# A two-helix minibinder on PTS lactose transporter subunit IIA

The binder covers a long helical surface of PTS lactose transporter subunit IIA from Oceanobacillus. Leucines and a phenylalanine cluster at one end, histidines and another phenylalanine at the other, with polar residues between and lysines along one edge.

Target: MEENQQNETPSLEASAFEIIALAGQAKSDTLVALKKVKVDEYEEARKLLKEANDLIVQASSVHLKLLSRLSENSEENLPFLVIHAEDHYSQASYSYELVSELLEIFEQKLSS

Starting binder, 66 residues: MKLSIAELMEKLRELRFELVKIAIDLRRLIKDGTPTTEDGDEFVDEIIALEEEIDDLQREIEENNQ

In silico complex, binder last:
């Protein structure tokens, strides 16, 4: 099976698309959560942030496996799609952390 | 008139820097001032707008690289 990697190992392209999909959904949930914070719906925001975190953890696992494969293939070019997947992952992670902090601040310091 | 991929990525970096600055300003307001709910809402509106602009730029970069 040394020639047929498609049966057991996803391509770099498939891994990158998976990261983009997971990170994109996490970012979407995160922004909806922020909108819930604005209207004092903290329980709804917390649920959405938990969902976003689960998606980010999944994306992180795919991301680490992708990086490990790239480091083992010293002559392999880094395709734009992988760079774009990294950008989505980084943005979703930052946005999640920011909105999680804002929820805590608003619930504790601006409620009532 | 159309922005290149490199120009779009630079604009994306600028928006992310602005997002960081707004977050810092909000933290300072909470620590050092007596913010109203309306003050908090204004910062959140700015953060939402920046985050949506970032999404739009990421989509534009993806479409232009097709």
């Amino acid at each position: 099976m040394e020639e047929n990697q498609q049966n057991e190992t996803p391509s770099l392209e498939a891994s990158a698309f998976e990261i983009i999909a997971l990170a994109g959904q996490a970012k979407s949930d995160t922004l909806v959560a922020l909108k819930k914070v604005k209207v004092d719906e903290y329980e709804e925001a917390r649920k959405l942030l938990k969902e976003a975190n689960d998606l980010i953890v999944q994306a992180s696992s795919v991301h680490l496996k992708l990086l490990s494969r790239l480091s083992e293939n010293s002559e392999e070019n880094l395709p734009f799609l992988v760079i774009h997947a990294e950008d989505h992952y980084s943005q979703a992670s930052y946005s999640y952390e920011l909105v999680s902090e804002l929820l805590e601040i608003f619930e504790q310091k601006l409620s009532s | 008139m159309k922005l290149s991929i490199a120009e779009l990525m630079e604009k994306l970096r600028e928006l992310r820097f602005e997002l960081v600055k707004i977050a810092i300003d909000l933290r300072r307001l909470i620590k050092d001032g007596t913010p109203t709910t309306e003050d908090g809402d204004e910062f959140v509106d700015e953060i939402i707008a920046l985050e949506e602009e970032i999404d739009d730029l990421q989509r534009e970069i993806e479409e232009n690289n097709q």

Every structure and outcome here comes from prediction rather than measurement. Each step alters the incumbent, the best design so far. Residues belong to the binder unless introduced as the target's.

## The charged edges and polar centre

Step 1. On the first helix, Arg27 forms a salt bridge with target Glu101, and Ile30 rests against target Ile105, Lys109 and Leu110. Does changing Arg27 to His and Ile30 to Leu leave affinity intact?

Result: No, predicted affinity drops. Leu30 keeps similar neighbours, but His27 only grazes the glutamate, making the lost bridge a plausible cause.

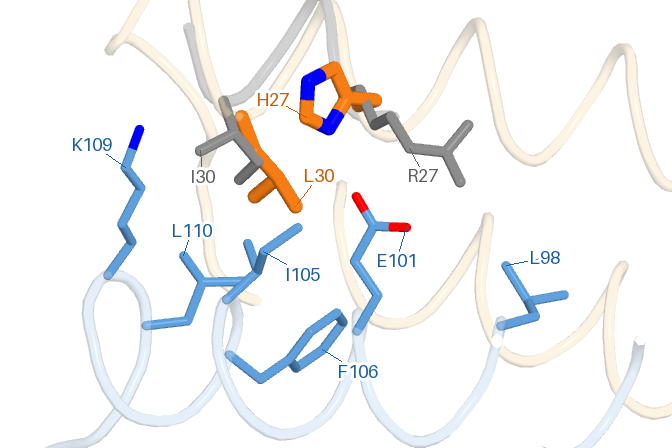
Arg27 to His and Ile30 to Leu near target Glu101 and Ile105, with old side chains gray, new ones orange and target residues blue. Dashes in these pictures mark polar contacts in a single prediction; only those that persist from model to model count as bonds in the text.

Step 2. On the second helix, Glu52 and Asp55 pair with target Lys35 and Lys27, respectively. Would Glu52 to Leu with Asp55 to Ala improve, impair or maintain binding?

Result: It is predicted to impair binding. Both salt bridges vanish, suggesting that these lysines prefer acidic partners.

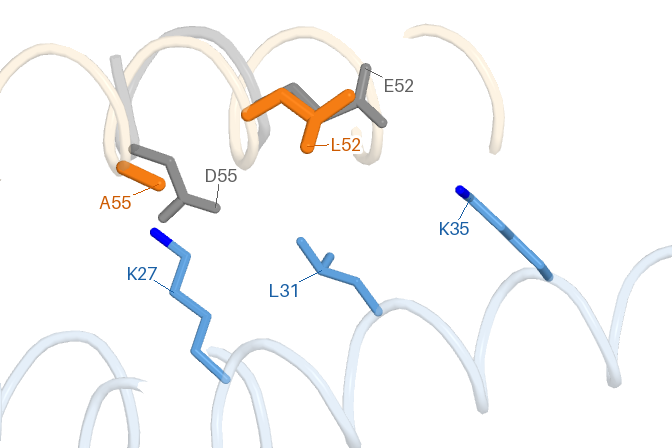
Glu52 to Leu and Asp55 to Ala near target Lys27, Leu31 and Lys35.

Step 3. Ala6 has no steady target contact, unlike Asp55 with its lysine. Does the variant with Ala6 to Ile and Asp55 to Asn retain less affinity than the incumbent?

Result: Yes, it is predicted to retain less. Ile6 finds no partner, and neither Asn55 nor Glu51 bridges to target Lys27. Asparagine resembles aspartate in size, so charge probably matters.

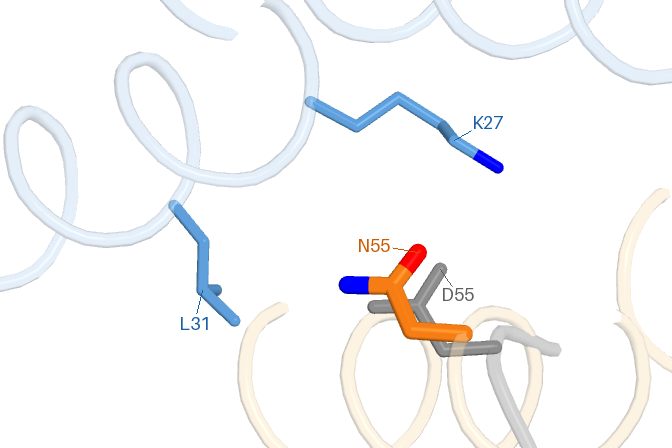
Asp55 to Asn near target Lys27 and Leu31.

Step 4. Glu51 bridges to target Lys27, touches target Leu31 and hydrogen-bonds to target Gln91 and Ser95. Does Glu51 to Asp strengthen binding?

Result: No, modelled binding weakens. Asp51 keeps the hydrogen bonds but loses the salt bridge, presumably because it is one carbon shorter.

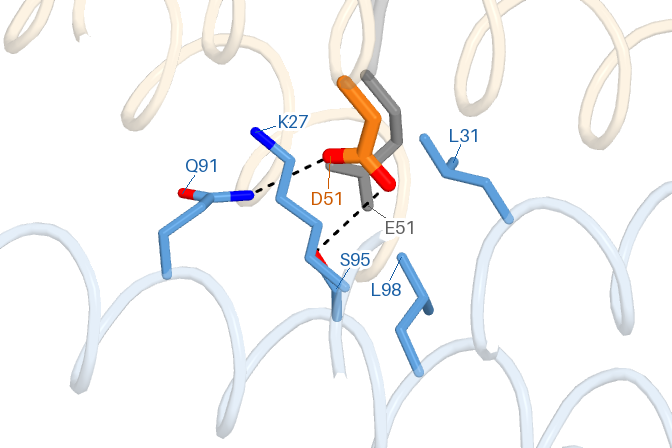
Glu51 to Asp near target Lys27, Gln91 and Ser95.

Step 5. Further along from Glu51 and its polar network, Glu62 hydrogen-bonds to target His84. Does Glu51 to Asp with Glu62 to Asp preserve affinity?

Result: No, computed affinity falls. Asp62 bonds to target His84 and His88, but Asp51 loses its bridge and hydrogen bonds, again suggesting insufficient reach.

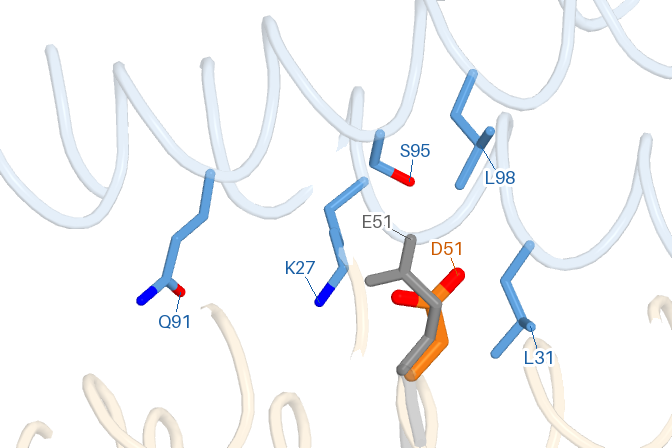
Glu51 to Asp near target Lys27, Leu31 and Ser95.

Step 6. Asn65 lies against target Phe80, far from the central Glu51. What would you expect from Glu51 to Val with Asn65 to Leu?

Result: Predicted binding is greatly impaired, and no reliable pose emerges. Valine cannot supply glutamate's polar contacts, although this step cannot separate the two replacements.

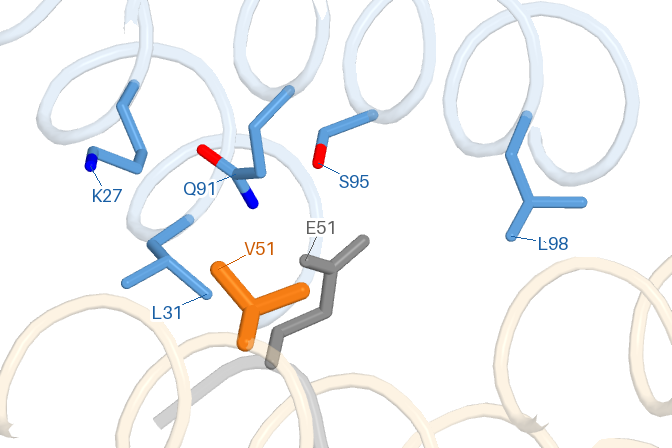
Glu51 to Val near target Lys27, Gln91 and Ser95.

## The nonpolar patches and their borders

Step 7. Leu19 on the first helix nestles against target Tyr94 and Leu98, while loop residue Thr36 brushes target Leu110. Does Leu19 to Gln with Thr36 to Val retain less affinity?

Result: Yes, far less is predicted, and the binder cannot be placed with confidence. Burying a polar amide in leucine's place may be costly, though the loop replacement could contribute.

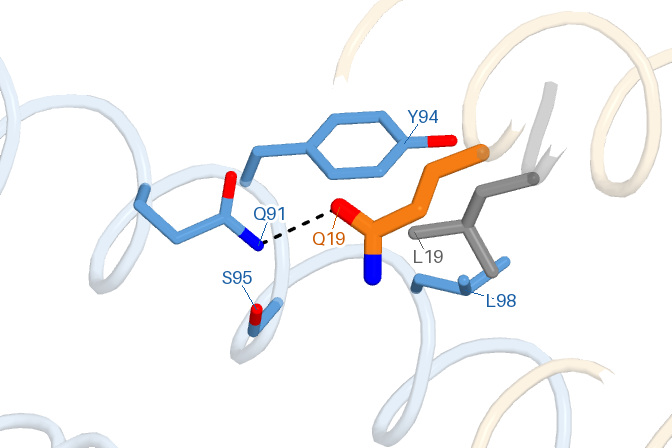
Leu19 to Gln near target Tyr94 and Leu98.

Step 8. Arg27 both leans on target Glu101 and pairs with its charge. Does Arg27 to Ala alone bring stronger binding?

Result: No, predicted binding weakens. Ala27 makes no lasting contact, and this isolated replacement supports a role for arginine's reach and charge.

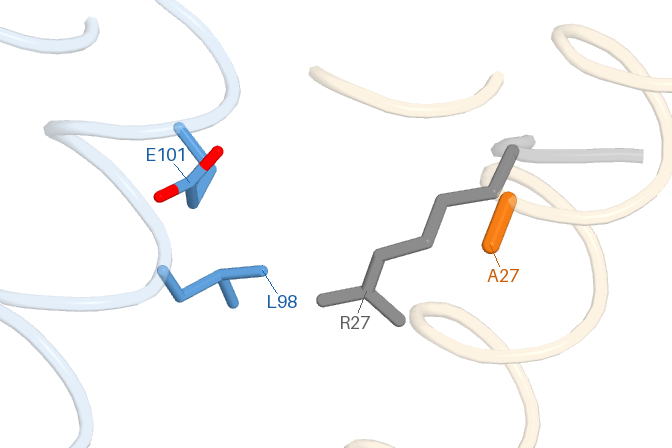
Arg27 to Ala near target Leu98 and Glu101.

Step 9. At opposite ends of the second helix, Val44 touches target Leu34, Lys38 and Phe106, and Asn65 touches target Phe80. Does Val44 to Leu with Asn65 to Leu leave affinity unchanged?

Result: No, predicted affinity increases, and both replacements enter the incumbent. Leu44 meets target Val37, Lys38 and Phe106, while Leu65 spreads across target Phe80, Leu81 and His84. Fuller nonpolar packing at either site could explain the gain. Val51 now looks the likelier cause of the loss in step 6.

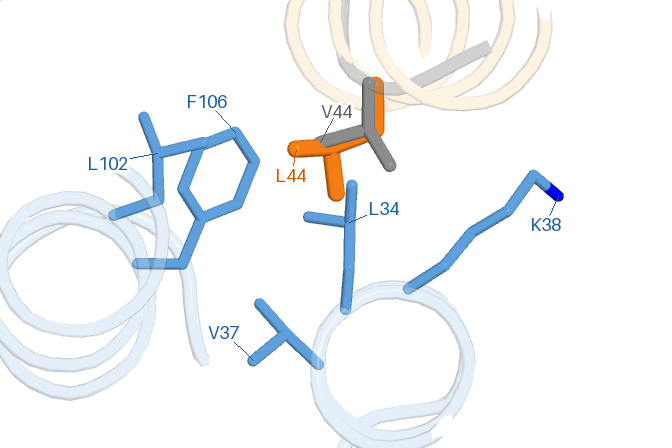
Val44 to Leu near target Val37, Lys38 and Phe106.

Step 10. Ile47 now contacts target Leu102, and Ile48 contacts target Leu34 and Lys35. Would Ile47 to Thr with Ile48 to Val improve, impair or maintain binding?

Result: It sharply impairs predicted binding. Both new residues touch target Leu34 and other neighbours, so contacts alone do not explain the loss. Smaller, less hydrophobic side chains may fill the space poorly.

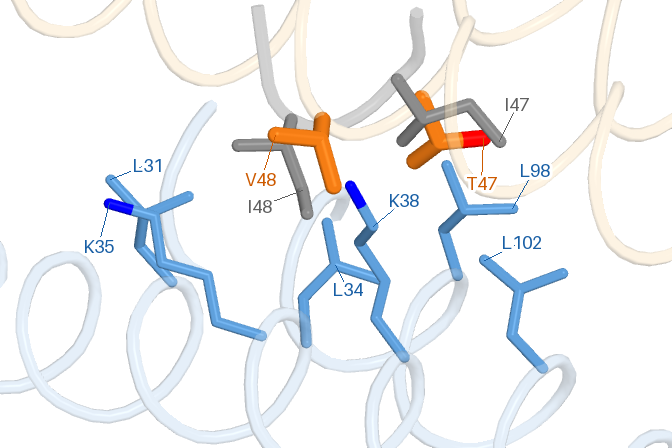
Ile47 to Thr and Ile48 to Val near target Leu34, Lys35 and Leu102.

Step 11. Ile5, near the start of the first helix, rests on target Phe80. Does the Ile5 to Pro variant retain less affinity?

Result: No, it is predicted to hold more and becomes the incumbent. Pro5 keeps that contact, and Met9 gains one with target Asp87. Proline is often tolerated in a helix's first turn and may steady it, though the contacts offer no clear explanation.

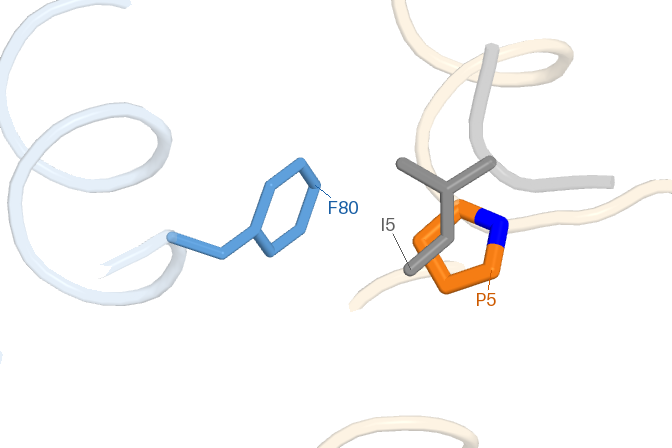
Ile5 to Pro beside target Phe80.

## The histidine patch and its neighbours

Step 12. Glu62 touches target Ile20 and hydrogen-bonds to target His84 and His88. Does Glu62 to Phe bring stronger binding?

Result: No, computed binding weakens. Phe62 settles against target Phe17 and Ile20, which apparently does not repay the lost histidine bonds.

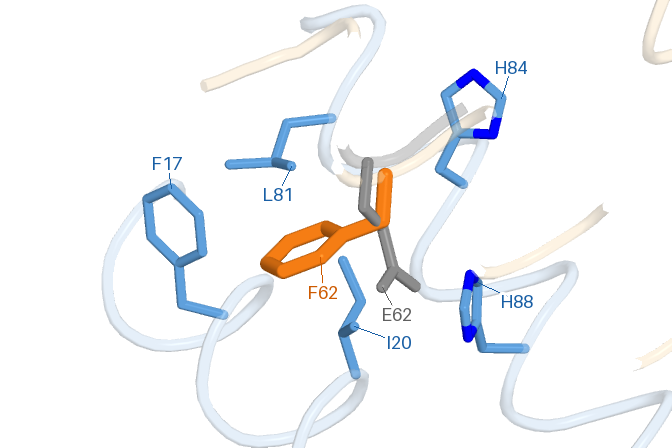
Glu62 to Phe near target Phe17, Ile20, His84 and His88.

Step 13. Glu51 holds target Lys27 and Ser95, while the terminal Gln66 has no steady partner. Does Glu51 to Gln with Gln66 to Met leave affinity intact?

Result: No, predicted affinity drops steeply. Met66 remains unengaged, and Gln51 keeps only the serine bond. Since glutamine preserves glutamate's length, the missing charge is the likeliest cause.

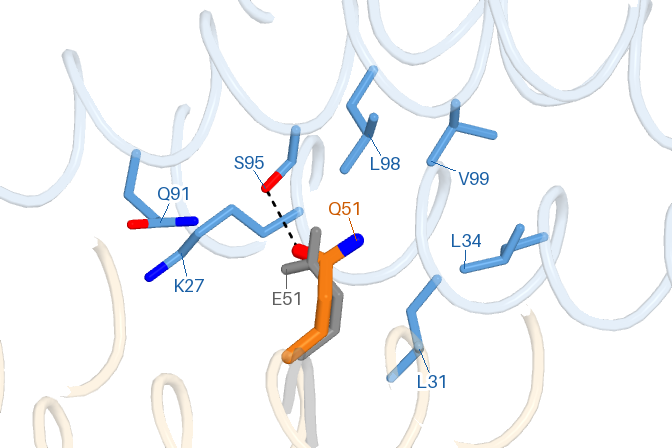
Glu51 to Gln near target Lys27 and Ser95.

Step 14. Gln58 lies against target His84 and His88. Would you expect Gln58 to Met to improve, impair or maintain binding?

Result: Modelled binding is severely impaired, with no dependable pose to inspect. This polar neighbourhood may need an amide capable of hydrogen bonding.

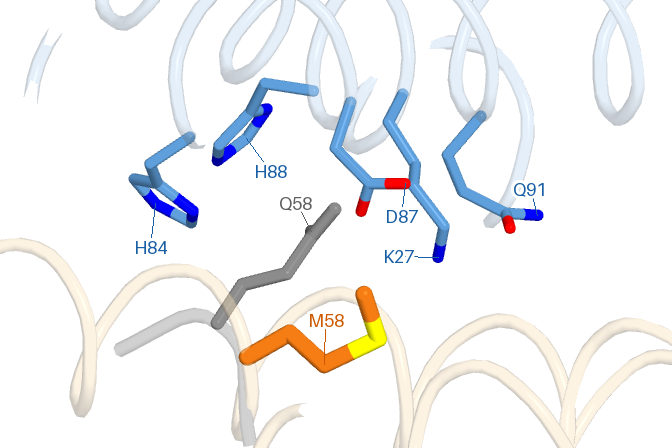
Gln58 to Met, overlaid on the earlier pose, near target His84, Asp87 and His88.

## The leucine cluster and central stretch

Step 15. Leu44 sits among target Val37, Lys38 and Phe106, and Ile54 touches target Lys27 and Gln91. Does Leu44 to Arg with Ile54 to Val retain less affinity?

Result: Yes, much less is predicted, and the pose is uncertain. Arginine plausibly suffers in a nonpolar site beside a lysine, though trimming Ile54 may also hurt.

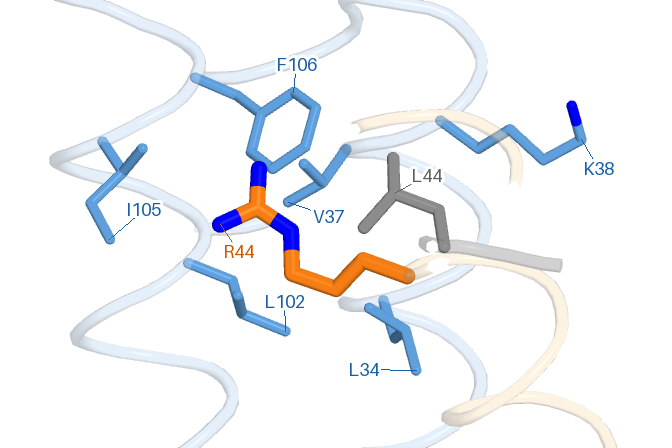
Leu44 to Arg, overlaid on the earlier pose, near target Val37, Lys38 and Phe106.

Step 16. Leu44 occupies that same site, and Glu51 bridges to target Lys27. Does Leu44 to Arg with Glu51 to Ser strengthen binding?

Result: No, predicted binding weakens greatly, again without a trustworthy pose. Either a misplaced positive charge or a lost negative one could be responsible.

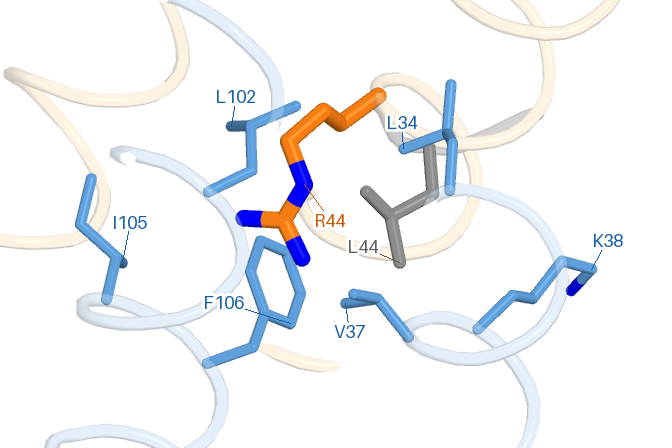
Leu44 to Arg, overlaid on the earlier pose, near target Leu34, Lys38 and Phe106.

Step 17. Arg16 on the first helix bridges to target Asp87 and hydrogen-bonds to target Gln91. Does Arg16 to Ile preserve affinity?

Result: No, computed affinity drops. Ile16 still touches the glutamine but makes neither polar interaction, which probably accounts for the decline.

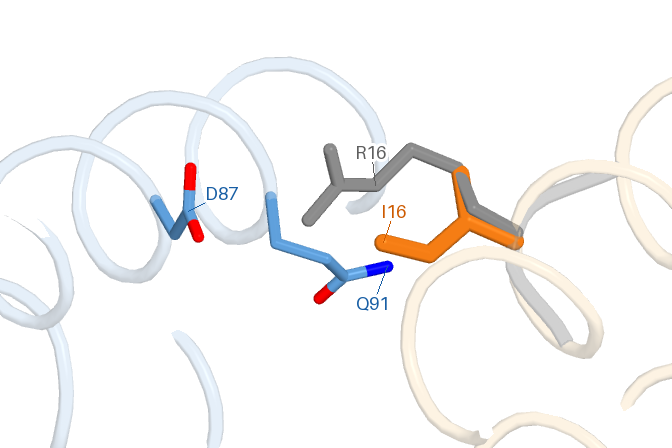
Arg16 to Ile near target Asp87 and Gln91.

Step 18. On the same helix, Val20 contacts target Tyr94, while Leu26 only skims target Leu102 and Phe106. Would Val20 to Gln with Leu26 to Phe improve, impair or maintain binding?

Result: It improves predicted binding, and both replacements are kept. Gln20 stays against the tyrosine, while Phe26 and the unchanged Phe43 now both press against target Leu102 and Phe106. The larger ring may fill a gap, although neither replacement is tested alone.

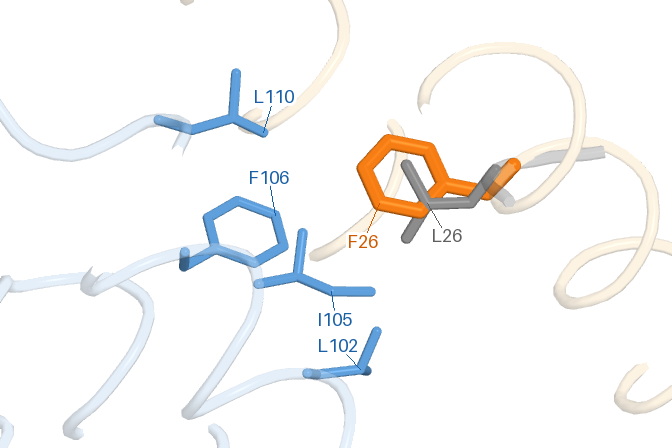
Leu26 to Phe near target Leu102 and Phe106.

## The whole interface

The best design combines Ile5 to Pro, Val20 to Gln, Leu26 to Phe, Val44 to Leu and Asn65 to Leu. Its predicted binding is far better than the starting design's, and its modelled interface is confident.

Final binder: MKLSPAELMEKLRELRFELQKIAIDFRRLIKDGTPTTEDGDEFLDEIIALEEEIDDLQREIEENLQ

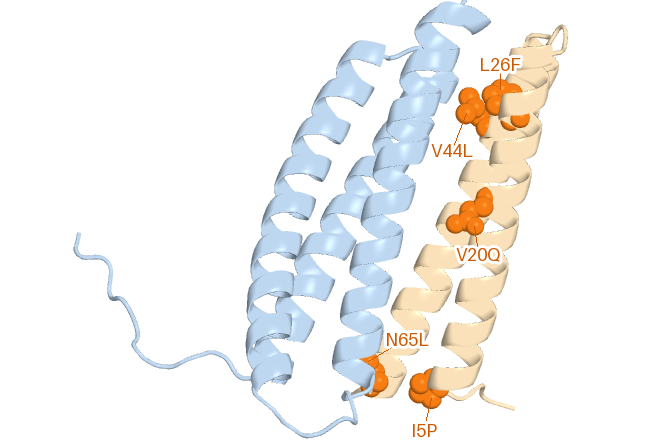
The final complex, with the target pale blue, the binder pale orange and side chains that differ from the start as orange spheres.

So what does this target want? The predictions favor nonpolar packing at both ends: Phe26, Phe43, Leu44, Ile47 and Ile48 around target Leu34, Leu102 and Phe106, and Pro5, Met9, Ile61 and Leu65 around target Phe80. Between them, Leu19 covers target Tyr94 and Leu98. Support for most of these comes from paired replacements or contacts alone.

Across the centre and edges, the predictions favor matched polar partners: Arg16 and Arg27 for target Asp87 and Glu101, Glu51 and Asp55 for target Lys27, and Gln58 and Glu62 for the target histidines. Position 51 appears to need both glutamate's length and its charge. They disfavor shortening or neutralizing that glutamate, trading these polar partners for hydrophobic ones and, less certainly, putting polar or smaller side chains at positions 19, 44, 47 and 48.